# Fitting a nanobody to a winged helix-turn-helix protein

How can a binder cover greasy side chains when charged ones lie all around them? This site, on a winged helix-turn-helix domain-containing protein from Alistipes, mixes alanines and aromatic rings with arginines and glutamates on a mostly helical surface.

Target: MENKNRQIEADARRLYAEITFHGPHTIAALRACTSLSEQELLIALGWLAHENRIAINGDTVEPLVSEFAF

Starting nanobody (VHH): DVQLVESGGGLVHPGGSLRLSCAASGRINSSRFNGWFRQAPGKDREFVAAIDWEYGTTYYADSVQGRFTISRDNDKNSVYLQMNSLKPEDTAVYYCAAIFVSFGHPLFREDNYWGRGTQVTVSS

Numbering runs sequentially along each chain, without an antibody scheme, and the CDRs are the nanobody's binding loops. Every structure, gain, loss and tie described here is a computational estimate rather than a measurement. Each mutant is built on and compared with the reference, the best design so far. All edits are in the binder.

## 1. Positions 55 and 104

Q: Tyr55 in CDR2 lies against target Arg6, Ala10 and Arg13 and hydrogen-bonds to Glu9. The backbone of Gly104 in CDR3 bonds to target Glu51. What happens with tryptophan in place of Tyr55 and asparagine in place of Gly104?

A: Predicted affinity decreases sharply, and the reference stays. No reliable binding arrangement emerges. Tryptophan may be too bulky, but either edit could be responsible.

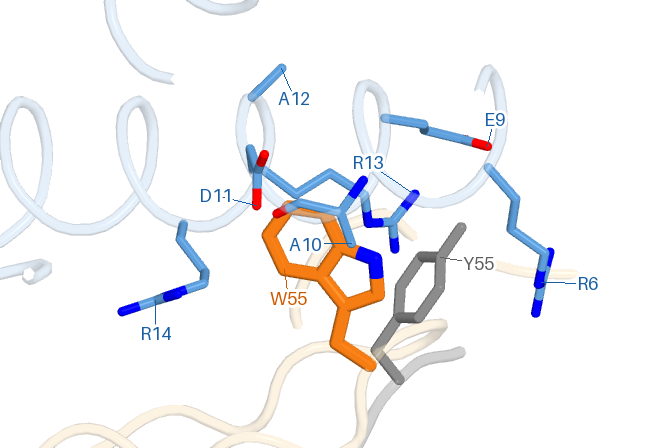
Tryptophan in place of Tyr55, overlaid on the reference pose near target Arg6, Glu9, Ala10 and Arg13, with the old side chain gray, the new orange and target residues blue. These views use one predicted model apiece and draw its polar contacts as dashes; a bond that most other predictions lack is treated as absent in the text.

## 2. Positions 59 and 104

Q: Tyr59 in CDR2 rests on target Arg14, Ala17 and Phe21. What about phenylalanine in place of Tyr59, with proline in place of Gly104, the partner of target Glu51?

A: Predicted affinity is essentially unchanged, so neither edit is kept. Phe59 retains the packing and adds target Glu18, while Pro104 only grazes target Trp47 and Glu51. Both the hydroxyl and the backbone bond seem dispensable here.

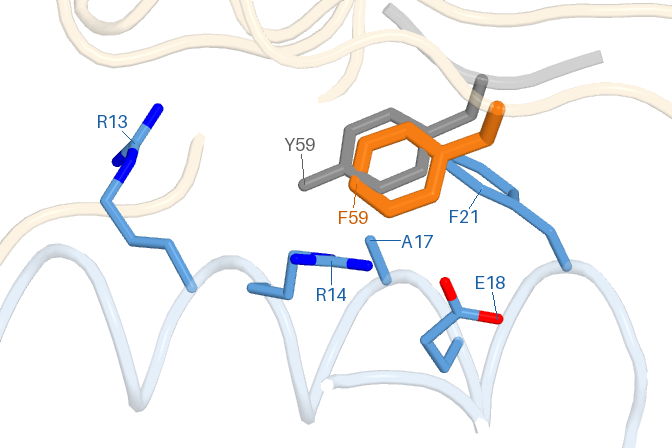
Phenylalanine in place of Tyr59, beside target Arg14, Ala17, Glu18 and Phe21.

## 3. Positions 31 and 59

Q: Ser31 in CDR1 brushes target Arg13, and Tyr59 covers target Arg14, Ala17 and Phe21. How does a mutant fare with isoleucine in place of Ser31 and glutamate in place of Tyr59?

A: It is a far poorer predicted binder, with no dependable pose, and is dropped. Glutamate plausibly suits the nonpolar patch less than a ring does, though Ile31 may contribute.

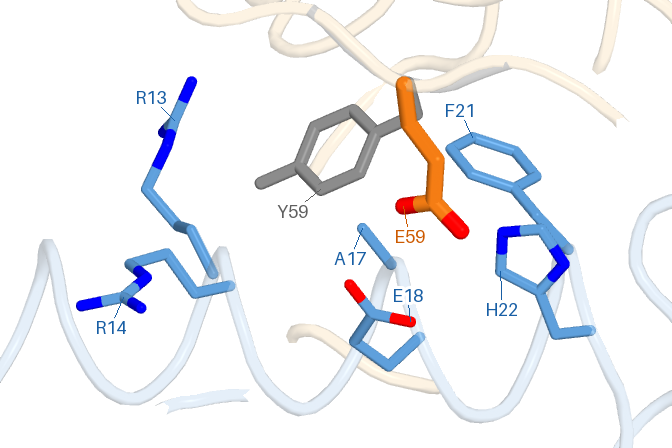
Glutamate in place of Tyr59, overlaid on the reference pose near target Arg14, Ala17 and Phe21.

## 4. Positions 50 and 54

Q: In CDR2, Ala50 touches target Phe21, while Glu54 forms salt bridges with target Arg6 and Arg13 but sits near the like-charged Glu9. What follows from valine in place of Ala50 and isoleucine in place of Glu54?

A: The pair is computed to be strongly unfavorable and is discarded. The complex is too uncertain to read. Isoleucine cannot form salt bridges, and valine might crowd target Phe21.

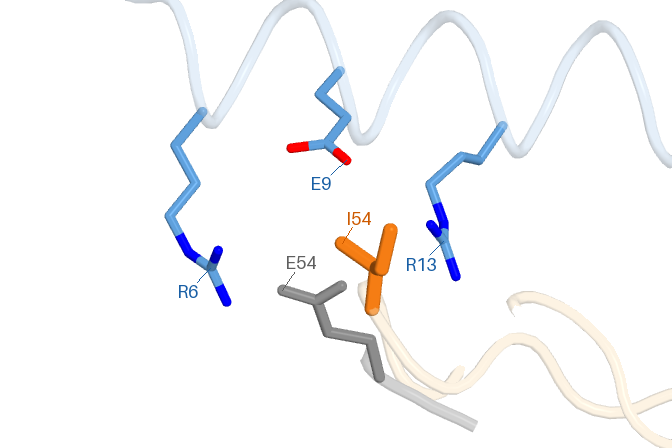
Isoleucine in place of Glu54, overlaid on the reference pose near target Arg6, Glu9 and Arg13.

## 5. Positions 100 and 112

Q: In CDR3, Phe100 skims target Arg53, and Asn112 hydrogen-bonds to the backbone of target Glu67. What do glutamate in place of Phe100 and lysine in place of Asn112 bring?

A: The mutant performs about equally in silico, and the reference stands. Lys112 keeps the bond and also leans on target Glu67, while Glu100 finds no lasting partner. The ring at 100 appears to matter little in this pose.

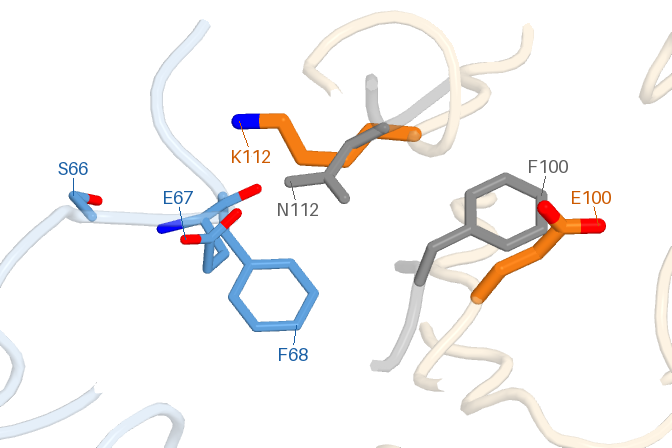
Lysine in place of Asn112 and glutamate in place of Phe100, with target Ser66, Glu67 and Phe68.

## 6. Positions 55 and 103

Q: Tyr55 spans target Arg6, Glu9, Ala10 and Arg13, and Phe103 in CDR3 nestles against target Ala12, Arg13 and Leu48. What about threonine in place of Tyr55 and tyrosine in place of Phe103?

A: This mutant underperforms in silico and is set aside. Its placement is uncertain. A hydroxyl may fit poorly in the largely nonpolar niche around 103, or threonine may be too short.

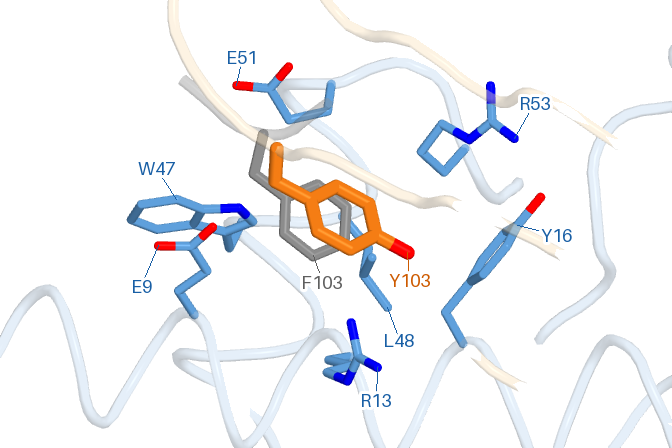
Tyrosine in place of Phe103, with target Arg13, Tyr16, Trp47 and Leu48.

## 7. Positions 54 and 104

Q: Glu54 pairs with target Arg6 and Arg13 close to Glu9, and Gly104 bonds to target Glu51. What results from aspartate in place of Glu54 and serine in place of Gly104?

A: Predicted affinity increases, and this mutant becomes the reference. Asp54 packs and pairs with target Arg13, which binder Val101 now touches too. Ser104 makes no persistent contact. The shorter acid may keep its attraction while avoiding target Glu9, although neither edit is tested alone.

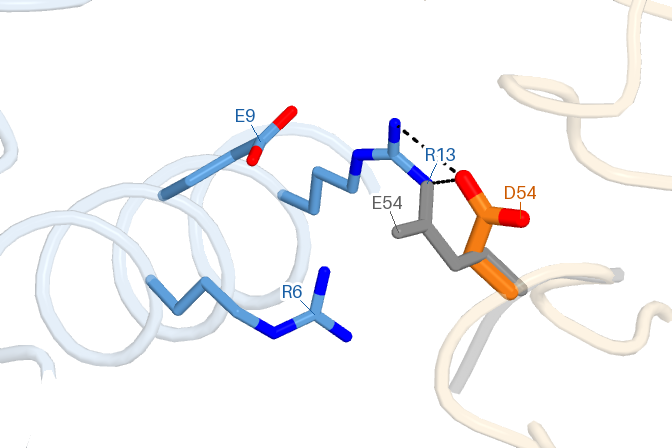
Aspartate in place of Glu54, beside target Arg6, Glu9 and Arg13.

## 8. Positions 100 and 103

Q: Phe100 just reaches target Arg53, while Phe103 now sits among target Ala12, Arg13, Trp47, Leu48, Glu51 and Arg53. What is the effect of histidine in place of Phe100 and arginine in place of Phe103?

A: The edits are computed to be unfavorable and are not kept. Neither new residue stays in touch with the target. Losing the well-packed ring at 103 is the likelier cause.

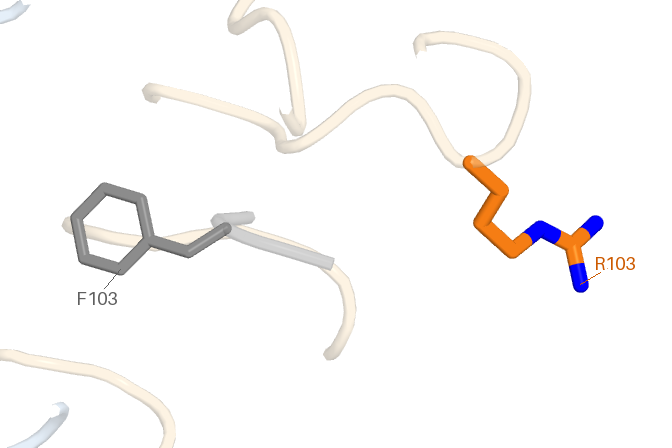
Arginine in place of Phe103, with the reference binder overlaid on the mutant's pose.

## 9. Positions 31 and 52

Q: Ser31 now hydrogen-bonds to target Arg13, and Asp52 in CDR2 forms a salt bridge with it. What happens with glycine in place of Ser31 and asparagine in place of Asp52?

A: Predicted affinity decreases steeply, leaving the reference unchanged. No trustworthy pose is found. One edit removes a hydroxyl and the other a charge, so together they probably loosen the hold on target Arg13.

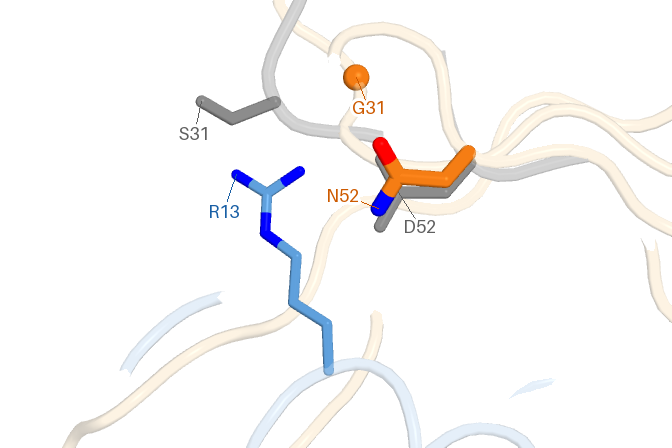
Asparagine in place of Asp52 and glycine in place of Ser31, overlaid on the reference pose near target Arg13.

## 10. Positions 33 and 55

Q: Phe33 in CDR1 covers target Arg13, Ala17 and Phe21. Tyr55 contacts target Arg6, Glu9, Ala10 and Arg13. What about isoleucine in place of Phe33 and glutamine in place of Tyr55?

A: The mutant is a better predicted binder and takes over as the reference. Ile33 keeps the same partners, and Gln55 touches only target Ala10. Binder Ser31 now bonds to target Glu9 and the Val101 backbone to target Arg13, while Phe103 leaves target Arg13, Leu48 and Glu51. Slimmer side chains may let the loops settle differently.

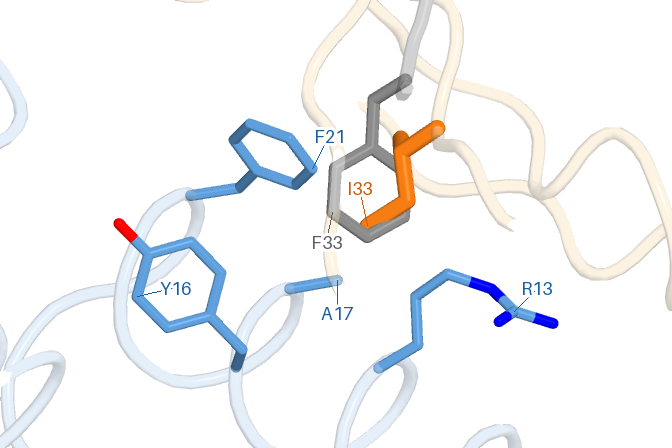
Isoleucine in place of Phe33, beside target Arg13, Tyr16, Ala17 and Phe21.

## 11. Positions 100 and 103

Q: The Phe100 backbone now bonds to target Arg53. Phe103 lies against target Asn5, Ile8, Glu9 and Trp47, its backbone bonded to Glu9. How do tyrosine in place of Phe100 and leucine in place of Phe103 fare?

A: Predicted affinity decreases, so both are dropped. All those contacts survive and binder Ile99 gains target Phe68, which leaves the decline unexplained. Leucine may fill the space less fully than a ring.

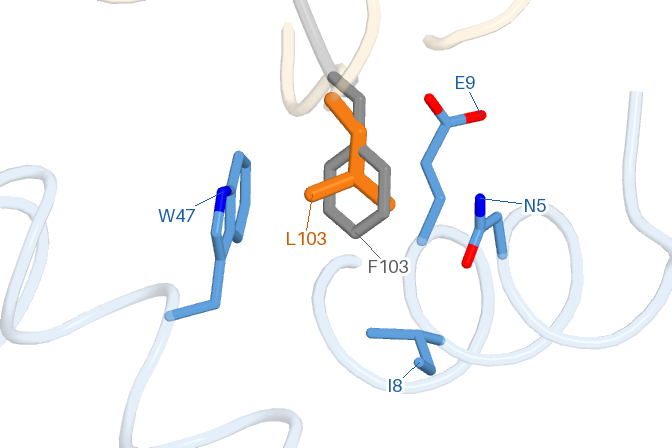
Leucine in place of Phe103, beside target Asn5, Ile8, Glu9 and Trp47.

## 12. Positions 31 and 59

Q: Ser31 bonds to target Glu9, and Tyr59 rests on target Ala17, Glu18 and Phe21. What comes of lysine in place of Ser31 and phenylalanine in place of Tyr59?

A: The result is a poorer predicted binder, and the reference holds. Lys31 loses the bond and approaches the positive target Arg6. Phe59 keeps its packing and adds target Arg14, while binder Arg109 loses a salt bridge with target Glu51. Since Phe59 is tolerated in mutant 2, repulsion at 31 is the likelier explanation.

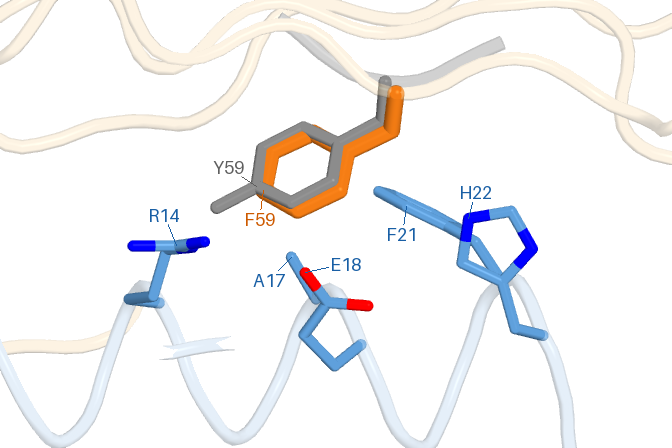
Phenylalanine in place of Tyr59, with target Arg14, Ala17, Glu18 and Phe21.

## 13. Positions 104 and 106

Q: Neither Ser104 nor Pro106 in CDR3 touches the target consistently. What do aspartate in place of Ser104 and tyrosine in place of Pro106 do?

A: The mutant outperforms in silico and becomes the reference. Neither new residue makes a lasting contact. Binder Ile99 gains target Phe68, and Arg109 loses its salt bridge with target Glu51. These contacts do not clearly explain the gain, which might reflect loop shape.

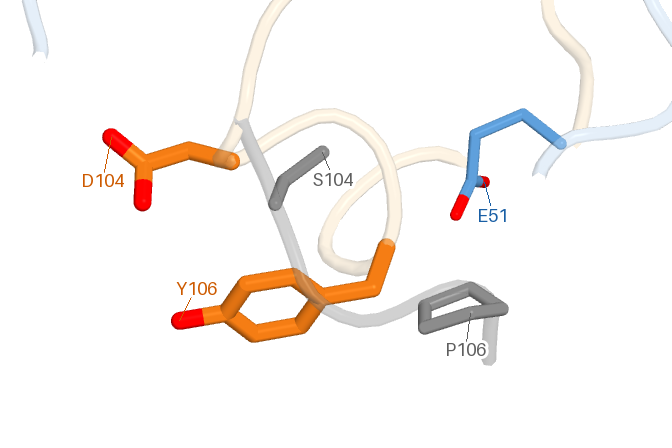
Aspartate in place of Ser104 and tyrosine in place of Pro106, with target Glu51.

## 14. Positions 55 and 105

Q: Gln55 touches target Ala10, and His105 in CDR3 hydrogen-bonds to target Glu51. What about tyrosine in place of Gln55 and asparagine in place of His105?

A: The combination is computed to be very unfavorable and is discarded. No credible pose results. The restored ring may no longer fit, or asparagine may fail to reach target Glu51.

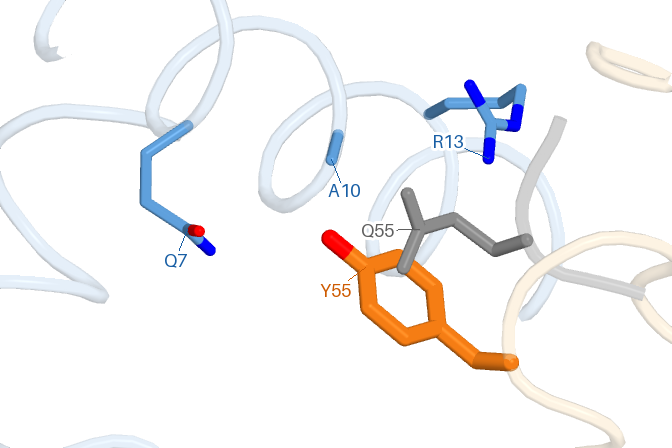
Tyrosine in place of Gln55, with target Gln7, Ala10 and Arg13.

## 15. Positions 54 and 59

Q: Asp54 now pairs with target Arg6 and Arg13. Tyr59 bonds to target Arg14 and packs there and on Ala17, Glu18 and Phe21. What follows from serine in place of Asp54 and phenylalanine in place of Tyr59?

A: This is a much poorer predicted binder, without a convincing pose, and the reference stays. As in mutant 4, losing the acid at 54 is a likely cause, though the tyrosine hydroxyl may now matter too.

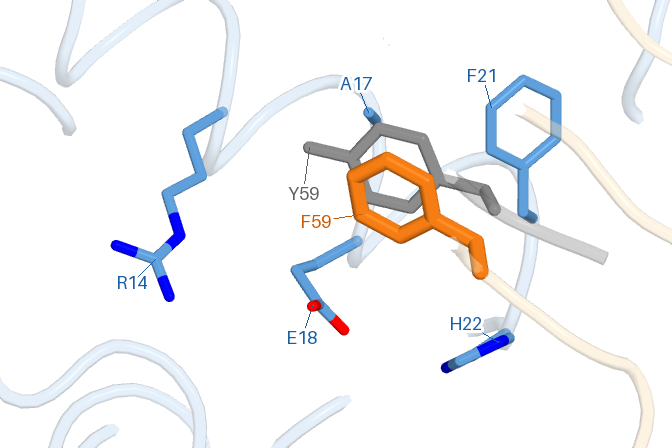
Phenylalanine in place of Tyr59, near target Arg14, Ala17, Glu18 and Phe21.

## 16. Positions 33 and 111

Q: Ile33 covers target Arg13, Ala17 and Phe21, and Asp111 in CDR3 packs and forms a salt bridge with target Arg53. What happens with valine in place of Ile33 and serine in place of Asp111?

A: The mutant underperforms badly in silico and is not kept. Its pose is unresolved. Reduced nonpolar cover, the missing charge or both could be responsible.

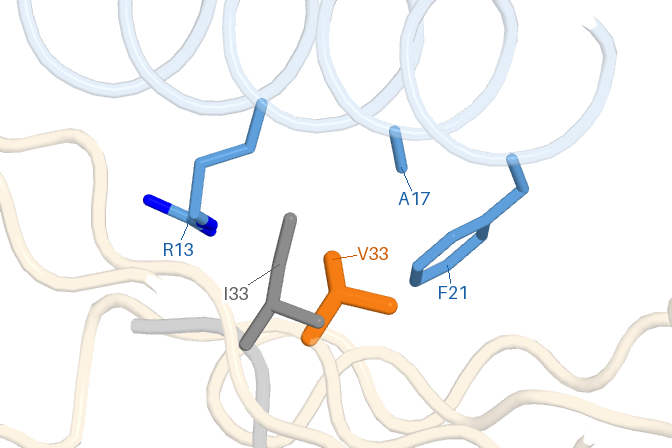
Valine in place of Ile33, with target Arg13, Ala17 and Phe21.

## What the predictions favor

The best design is mutant 13, carrying Ile33, Asp54, Gln55, Asp104 and Tyr106. It is a far better predicted binder than the start, with a moderately confident modelled interface.

Best design: DVQLVESGGGLVHPGGSLRLSCAASGRINSSRINGWFRQAPGKDREFVAAIDWDQGTTYYADSVQGRFTISRDNDKNSVYLQMNSLKPEDTAVYYCAAIFVSFDHYLFREDNYWGRGTQVTVSS

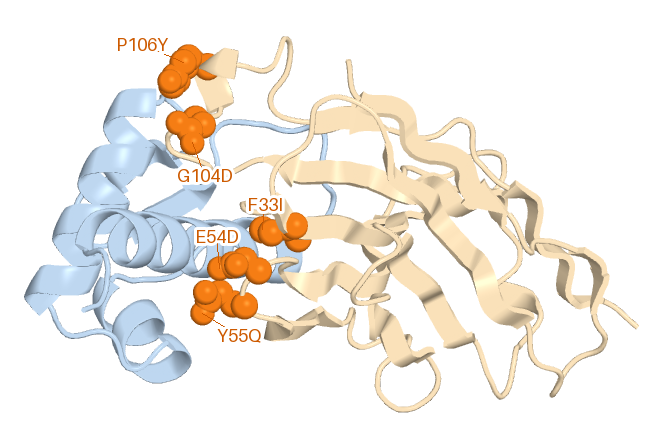
The whole final complex, with the target pale blue, the binder pale orange and side chains that differ from the start as orange spheres.

Because the edits come in pairs, preferences at single positions are inferences. The predictions favor nonpolar cover for target Ala17 and Phe21, supplied by binder Ile33 and an aromatic ring at 59. Binder Phe37, Phe47, Ala50, Ile99 and Trp114 extend that cover across target Phe21 and Phe68. Phenylalanine is favored at 103, beside target Ile8 and Trp47.

Around this core, the predictions favor acids facing the target's arginines: binder Asp52 and Asp54 for Arg13, Asp54 for Arg6, and Asp111 for Arg53. Binder Ser31 and His105 offer hydrogen bonds to target Glu9 and Glu51, while Gln55 suits the spot over target Ala10.

The changes to avoid, on these predictions, are neutralizing those acids, placing a positive charge near target Arg6, putting a charge at binder position 59, shrinking 33 to valine, and replacing Phe103.